# Nanobody recognition of a Roseobacteraceae membrane fusogenic activity protein

The starting design was a nanobody (VHH) modelled against two helical stretches of a Roseobacteraceae protein, or protein domain, annotated with membrane fusogenic activity.

Target sequence: MSLADDLANKLAARVIAHVEKTGDDDMIAVMARALGDSSQTLQEAFVTSVRVQRAAIRAERLLRDRIAEFEAKKRTVKSDD

Starting binder sequence: EVQLVESGGGLVQPGRSLTLSCAASGFTASTALSGWYRQAPGKQRELVAAIGGTFLWYADSVKGRFTISRDNAKNSIYLQMNSLRPEDTALYYCAATPGRYSTTQYWGQGTQVTVSS

Modelled complex:
């Protein structure tokens, strides 16, 4: 794992935690701009890491919500019977 | 052609300070993404601090105690380590990705820092 990848993953995780807590989506663009001034490779790694990590969070939420929906359906069907 | 040569490691008492130096050749440090890693015995190597153009980053375990800097005239990167603790004992490596677009990473040989009574 390169310095750029390592740093990008760490920064992305912190920025995502902030965005999830506060809704400050602008921070992603702000960070990407600041990183690009130093390293285009780091900027690209950061943007990719943000996309991957956010996609994983959304996928986990989808699965959790779908599981809960199916558990609710099971309770409703049992009640009607 | 690219070389990174660390120096400045040693044995120091807890609470003391040390400055590590990383002399770069074969590329311009001001255009590189550079950093310091450390590896303690039996542990994974961890990124401690990083510096780019105007960008600075520190691991939580060293914030407020360590400072990374660059001297463009000497083409060198430094790590000022203050308030050293036994848990800072490790082999410290300089690393760099030269240029704004490079994906190639280079490493120094490492310099040992030992913090002990």
């Amino acid at each position: 794992m390169s310095l750029a990848d390592d740093l990008a993953n760490k920064l992305a995780a912190r920025v995502i935690a902030h965005v999830e807590k506060t809704g400050d989506d602008d921070m992603i663009a702000v960070m990407a701009r600041a990183l690009g001034d130093s390293s285009q490779t780091l900027q690209e790694a950061f943007v990719t890491s943000v996309r991957v990590q956010r996609a994983a969070i959304r996928a986990e939420r989808l699965l959790r919500d779908r599981i809960a929906e199916f558990e609710a359906k099971k309770r409703t069907v049992k009640s009607d019977d | 052609e690219v070389q990174l040569v660390e120096s400045g490691g040693g044995l120091v008492q807890p609470g003391r300070s040390l400055t590590l130096s990383c002399a770069a050749s074969g590329f311009t440090a001001s255009t590189a993404l550079s950093g310091w890693y450390r590896q303690a015995p039996g542990k994974q190597r961890e990124l401690v601090a990083a510096i780019g153009g105007t960008f600075l980053w520190y691991a939580d375990s060293v914030k407020g105690r360590f400072t990374i800097s660059r001297d463009n005239a000497k083409n060198s990167i430094y790590l000022q380590m203050n308030s050293l603790r036994p848990e800072d004992t490790a082999l410290y490596y300089c690393a760099a990705t030269p240029g704004r677009y490079s994906t190639t990473q280079y490493w120094g040989q490492g310099t040992q820092v030992t913090v002990s009574s």

Residues were numbered sequentially along each chain, without an antibody numbering scheme. The binder's Leu33, Tyr37, Leu47 and Gln105 gathered around target Leu3, while its Phe55 and Trp57 covered target Leu7 and Leu11. Binder Gly53 made a backbone hydrogen bond to target Ser38, and CDR3 residues Arg100, Tyr101 and Ser102 were hydrogen-bonded along target Gly36, Gln40 and Thr41. All structures and outcomes were computed predictions, untested by experiment. Each step altered the current lead, the best binder design up to that point.

1. Leu33→Lys in CDR1 and Gly53→Asn in CDR2 were together predicted to be harmful. Leu33 had rested against target Leu3, Ala4 and Leu42, and Gly53 had bonded to target Ser38. The variant could not be placed reliably, so its contacts were unknown. A charge in that nonpolar patch or crowding at the former glycine could have been responsible.

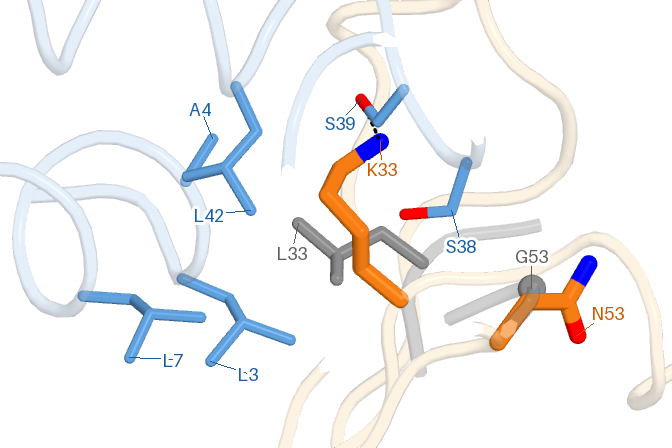
Leu33→Lys and Gly53→Asn, with old side chains in gray, new ones in orange, and target residues including Leu3, Ala4, Ser38 and Leu42 in blue. These views use one predicted model apiece and draw its polar contacts as dashes; only those that persist from model to model count as bonds in the text.

2. Ser34→Gly in CDR1 was predicted to be harmless, ranking about level with the start. Both residues only grazed target Leu3, suggesting that the serine side chain did little at the interface. Binder Leu47 gained contact with target Lys10, while binder Trp57 lost target Leu11. The start remained the current lead.

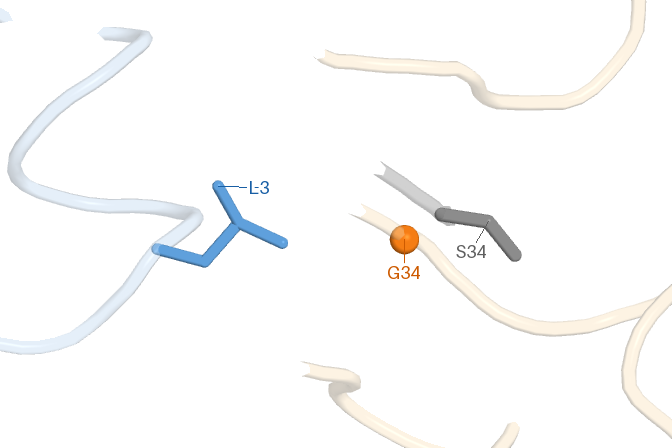
Ser34→Gly beside target Leu3.

3. Arg100→Tyr in CDR3 ranked better and was carried forward. Arginine had hydrogen-bonded to the backbone of target Gly36, Gln40 and Thr41. Tyrosine kept the Gly36 and Gln40 bonds and also lay against target Gly36, Ser38, Ser39 and Gln40. Its flat ring probably suited this stretch, where small side chains leave the backbone accessible.

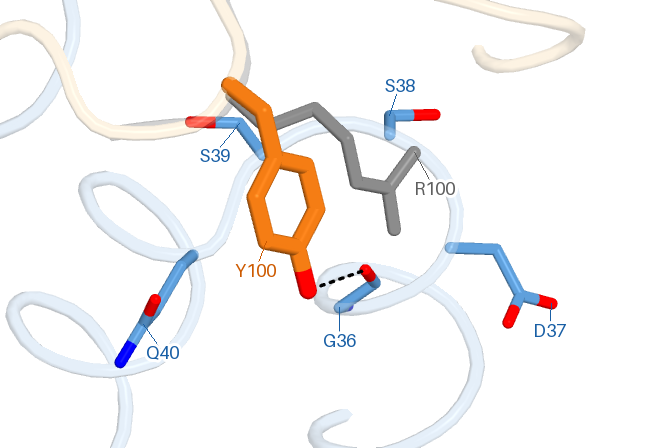
Arg100→Tyr with target residues Gly36 through Gln40.

4. Ser34→Thr with Tyr100→Ala ranked worse than the current lead. Threonine, like serine, scarcely reached target Leu3. Alanine made backbone hydrogen bonds with target Gln40 and Thr41 but gave up the ring's packing and the bond to target Gly36. That loss seemed the likelier cause, although neither substitution was tried alone.

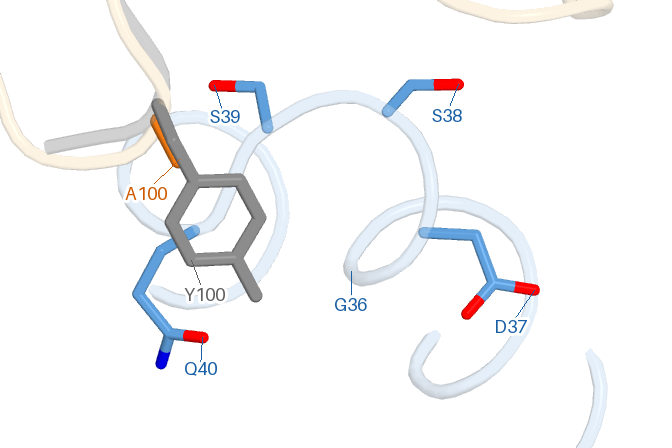
Tyr100→Ala with target residues Gly36 through Gln40.

5. The CDR3 pair Tyr100→Lys and Ser102→Asp was expected to hurt. Lysine merely brushed target Gln40, and aspartate lost the serine's backbone bond to target Thr41. The bonds from binder Gly53 to target Ser38 and binder Tyr101 to target Thr41 also disappeared, suggesting that the loosening had spread beyond the substituted residues.

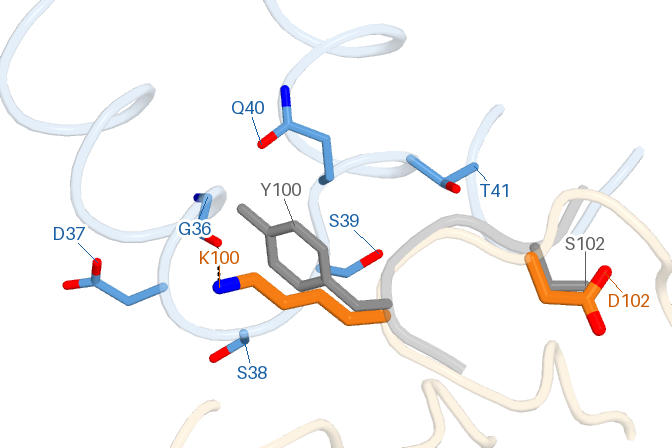
Tyr100→Lys and Ser102→Asp with target residues Gly36 through Thr41.

6. Thr97→Ile and Thr103→Lys, both in CDR3, were predicted to be helpful and entered the current lead. The threonines had made only glancing contact with target Leu3 and Thr41, respectively. Isoleucine now set its nonpolar side chain against target Ala4, and the long, positive lysine formed a salt bridge with target Glu44. Either or both could have supplied the gain.

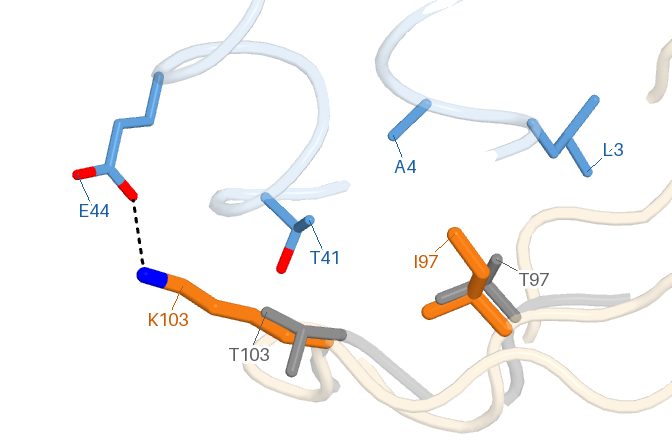
Thr97→Ile and Thr103→Lys with target Leu3, Ala4, Thr41 and Glu44.

7. With Tyr100→Asn and Gln105→Met in CDR3, the design ranked far worse. Asparagine found no lasting contact where the ring had lain. Methionine still touched target Ser2 and Leu3 but lacked the amide to repeat glutamine's hydrogen bond to the Leu3 backbone. Binder Tyr37 lost its own bond to that backbone, and binder Tyr101 let go of target Gln40 and Thr41, so both parts of the site were affected.

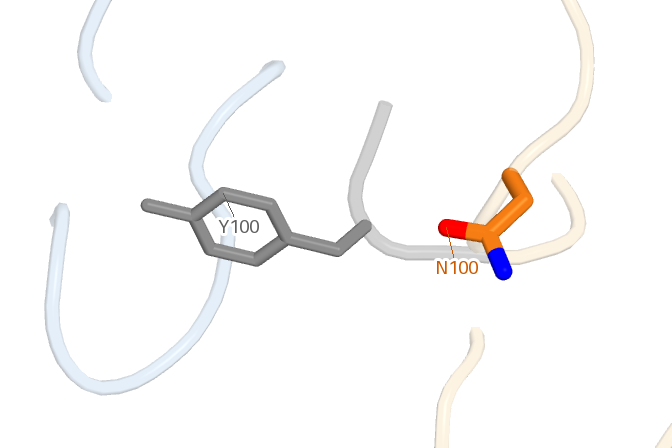
Tyr100→Asn, with the old binder laid onto the new pose and no target residue near enough to draw.

8. Tyr100→Gly combined with Tyr101→Arg was predicted to be harmful. The adjacent tyrosines had spanned the target from Gly36 to Thr41. Glycine kept only a faint contact with target Thr41, and arginine had no stable partner. Removing both rings while adding backbone flexibility may have left CDR3 poorly shaped for this surface.

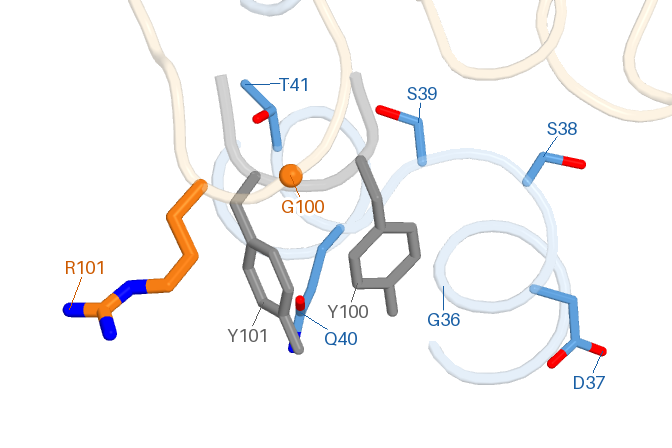
Tyr100→Gly and Tyr101→Arg with target residues Gly36 through Thr41.

9. Trp57→Met in CDR2 and Tyr101→Gln in CDR3 ranked far worse. Methionine met target Leu7, Lys10 and Leu11, just as tryptophan had. Glutamine stayed against target Gln40 and hydrogen-bonded to it, although the backbone bond to target Thr41 was lost. These modest changes did not explain so large a fall. Flexible chains may have been poor replacements for broad, rigid rings, even with the same neighbours.

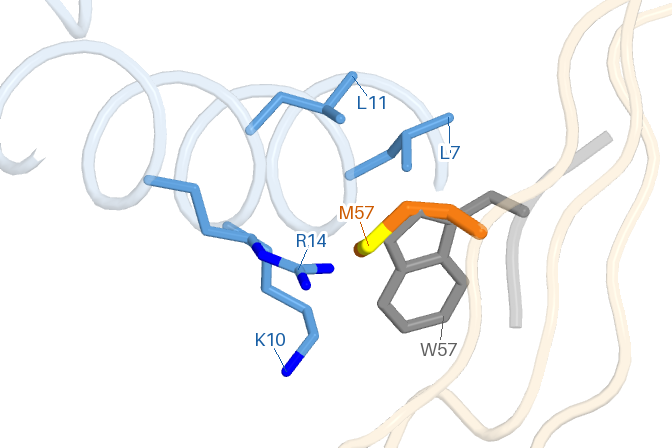
Trp57→Met with target Leu7, Lys10, Leu11 and Arg14.

10. Phe55→Leu in CDR2 with Tyr100→Lys was predicted to be harmless, ranking about the same, and was not adopted. Leucine kept target Leu35 but no longer reached target Leu7 or Leu11. Lysine traded the ring's contacts for packing against target Asp37 and, unlike in step 5, preserved the backbone bond with target Gln40. Tyrosine was thus replaceable in this combination, though one substitution might have offset the other.

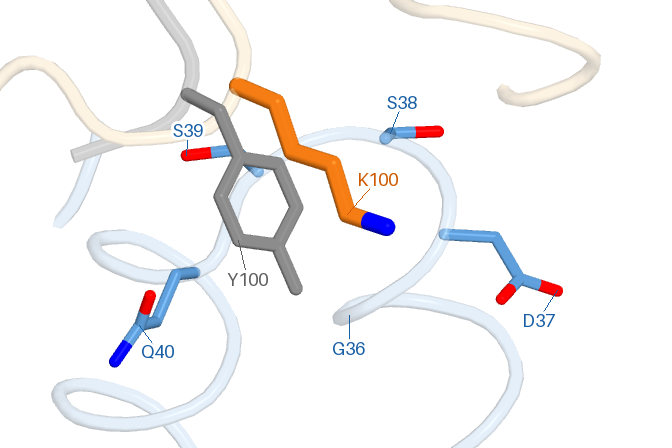
Tyr100→Lys with target residues Gly36 through Gln40.

11. Gly35→Pro in CDR1 and Tyr101→Phe were expected to hurt greatly. Proline pressed on target Leu3, which glycine had hardly touched, while binder Leu33 lost target Leu3 and Ala4 and binder Tyr37 lost its bond to the Leu3 backbone. Phenylalanine retained target Gln40 but not the backbone bond to target Thr41. Proline's rigid ring may have distorted the surface around target Leu3, though its effect was not isolated.

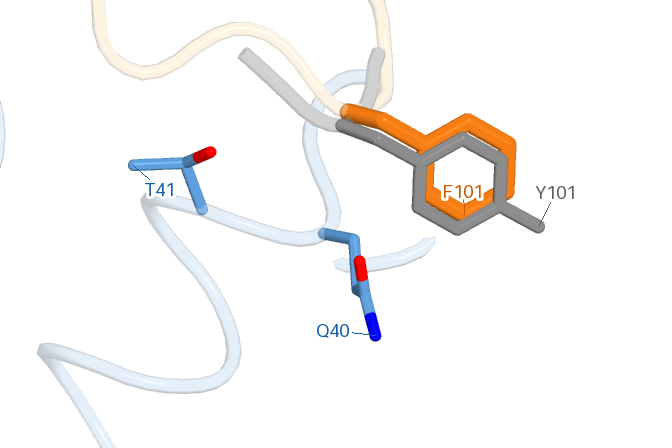
Tyr101→Phe with target Gln40 and Thr41.

12. Ile97→Trp, made alone, ranked far worse. Isoleucine had fitted against target Ala4, whereas the tryptophan variant yielded no trustworthy model of the complex. With no new contacts to inspect, the simplest inference was that the indole was too large for the space beside the target helix.

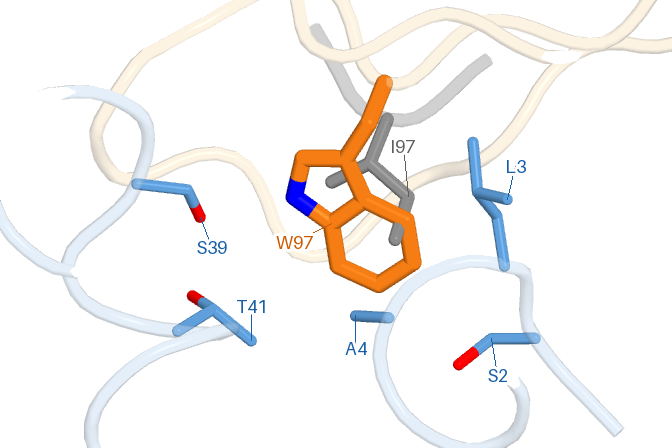
Ile97→Trp with target Ser2, Leu3, Ala4, Ser39 and Thr41.

13. Ile97→Asp was predicted to be very harmful. Aspartate only skimmed target Ala4 and Thr41, and hydrogen bonds were lost from binder Tyr37 to target Leu3 and from binder Tyr100 to target Gly36. A carboxylate is costly to remove from water without a suitable partner. Taken with threonine and tryptophan, it suggested that the position preferred an uncharged side chain of moderate size.

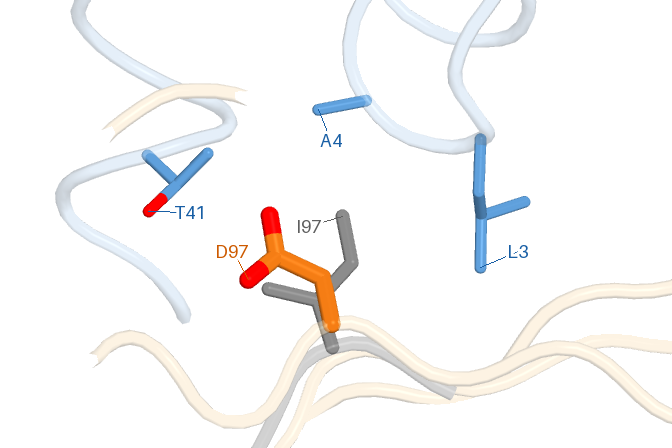
Ile97→Asp with target Leu3, Ala4 and Thr41.

14. Ala95→Leu and Ser102→Asn in CDR3 ranked far worse. Leucine made fuller contact with target Leu3 than alanine had, and asparagine preserved the backbone bond to target Thr41. However, binder Tyr37 lost its bond to the target Leu3 backbone, and binder Tyr101 its bond to target Thr41. The added bulk may have displaced these neighbours.

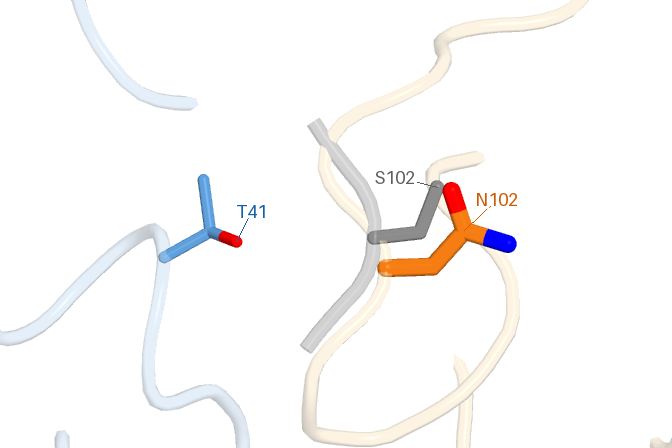
Ser102→Asn beside target Thr41.

15. Ala50→Val and Phe55→Leu in CDR2 were expected to help, and the variant became the current lead. Valine packed against target Leu3 and Leu7, which alanine had scarcely reached, while leucine again held only target Leu35. Target Leu3 also gained binder Ile97 as a neighbour and lost binder Leu47. Better filling beside the helix plausibly contributed, but the credit belonged to the pair.

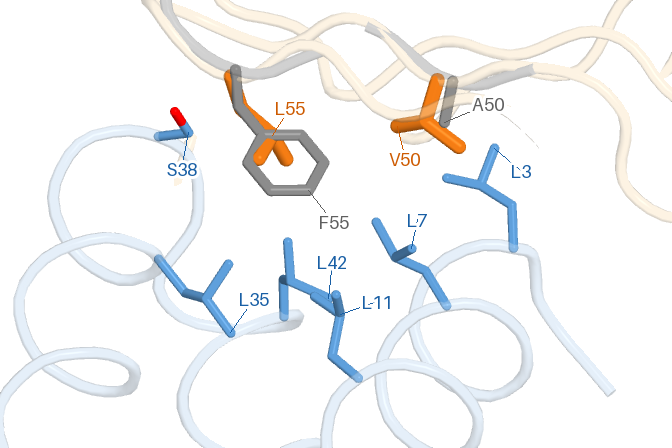
Ala50→Val and Phe55→Leu with target Leu3, Leu7, Leu11, Leu35, Ser38 and Leu42.

16. Tyr100→Leu with Lys103→Leu ranked worse. Leu100 made only marginal contact with target Ser39, Gln40 and Thr41 and kept none of the tyrosine's hydrogen bonds. Leu103 had no charge to pair with target Glu44. Aliphatic side chains appeared a poor match for this polar side of the site.

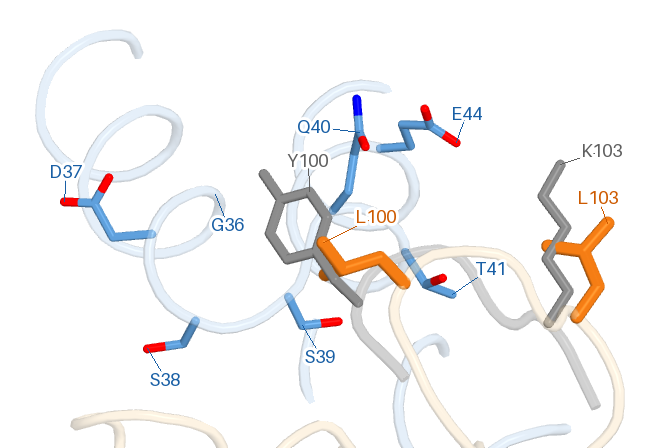
Tyr100→Leu and Lys103→Leu with target Gly36 through Thr41 and Glu44.

17. Leu33→Phe together with Tyr100→Val was predicted to be very harmful. Phenylalanine kept leucine's partners and added target Leu7, but binder Val50 and Ile97 both lost target Leu3. At position 100, valine retained only the backbone bond with target Gln40. Crowding by the new ring, loss of the old one, or both could have accounted for the fall.

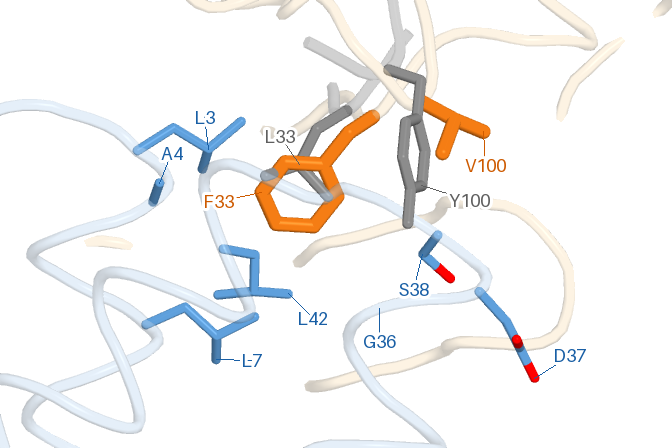
Leu33→Phe and Tyr100→Val with target Leu3, Ala4, Leu7, Gly36 through Ser38, and Leu42.

The best design overall came from step 15 and carried Ala50→Val, Phe55→Leu, Thr97→Ile, Arg100→Tyr and Thr103→Lys. It ranked far better than the start, and its interface was predicted with confidence.

Final binder sequence: EVQLVESGGGLVQPGRSLTLSCAASGFTASTALSGWYRQAPGKQRELVAVIGGTLLWYADSVKGRFTISRDNAKNSIYLQMNSLRPEDTALYYCAAIPGYYSKTQYWGQGTQVTVSS

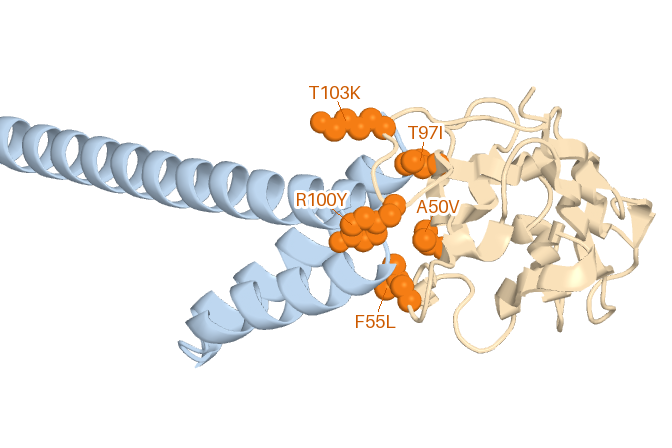
The whole final complex, with the target in pale blue, the binder in pale orange, and side chains differing from the start as orange spheres.

Around target Leu3, Ala4 and Leu7, the predictions favored moderately sized nonpolar side chains, supplied by binder Leu33, Leu47, Val50 and Ile97. Binder Trp57 and Leu55 extended this surface to target Lys10 and Leu35, respectively. Binder Tyr37 and Gln105 hydrogen-bonded to the target Leu3 backbone, and loss of that Tyr37 bond repeatedly accompanied large falls. Great bulk or a negative charge at binder position 97 was strongly disfavored, as were pairs of substitutions that enlarged binder Leu33, Gly35 or Ala95.

Along target Gly36 to Glu44, the predictions favored aromatic packing with polar support: binder Tyr100 across the small residues, Tyr101 against target Gln40, backbone hydrogen bonds from binder Gly53 and Ser102, and a positive Lys103 opposite target Glu44. Only Tyr100 had its benefit shown by a single substitution. The combinations to avoid were mostly those that stripped these CDR3 contacts, or that added packing near target Leu3 at the cost of the hydrogen bonds around it.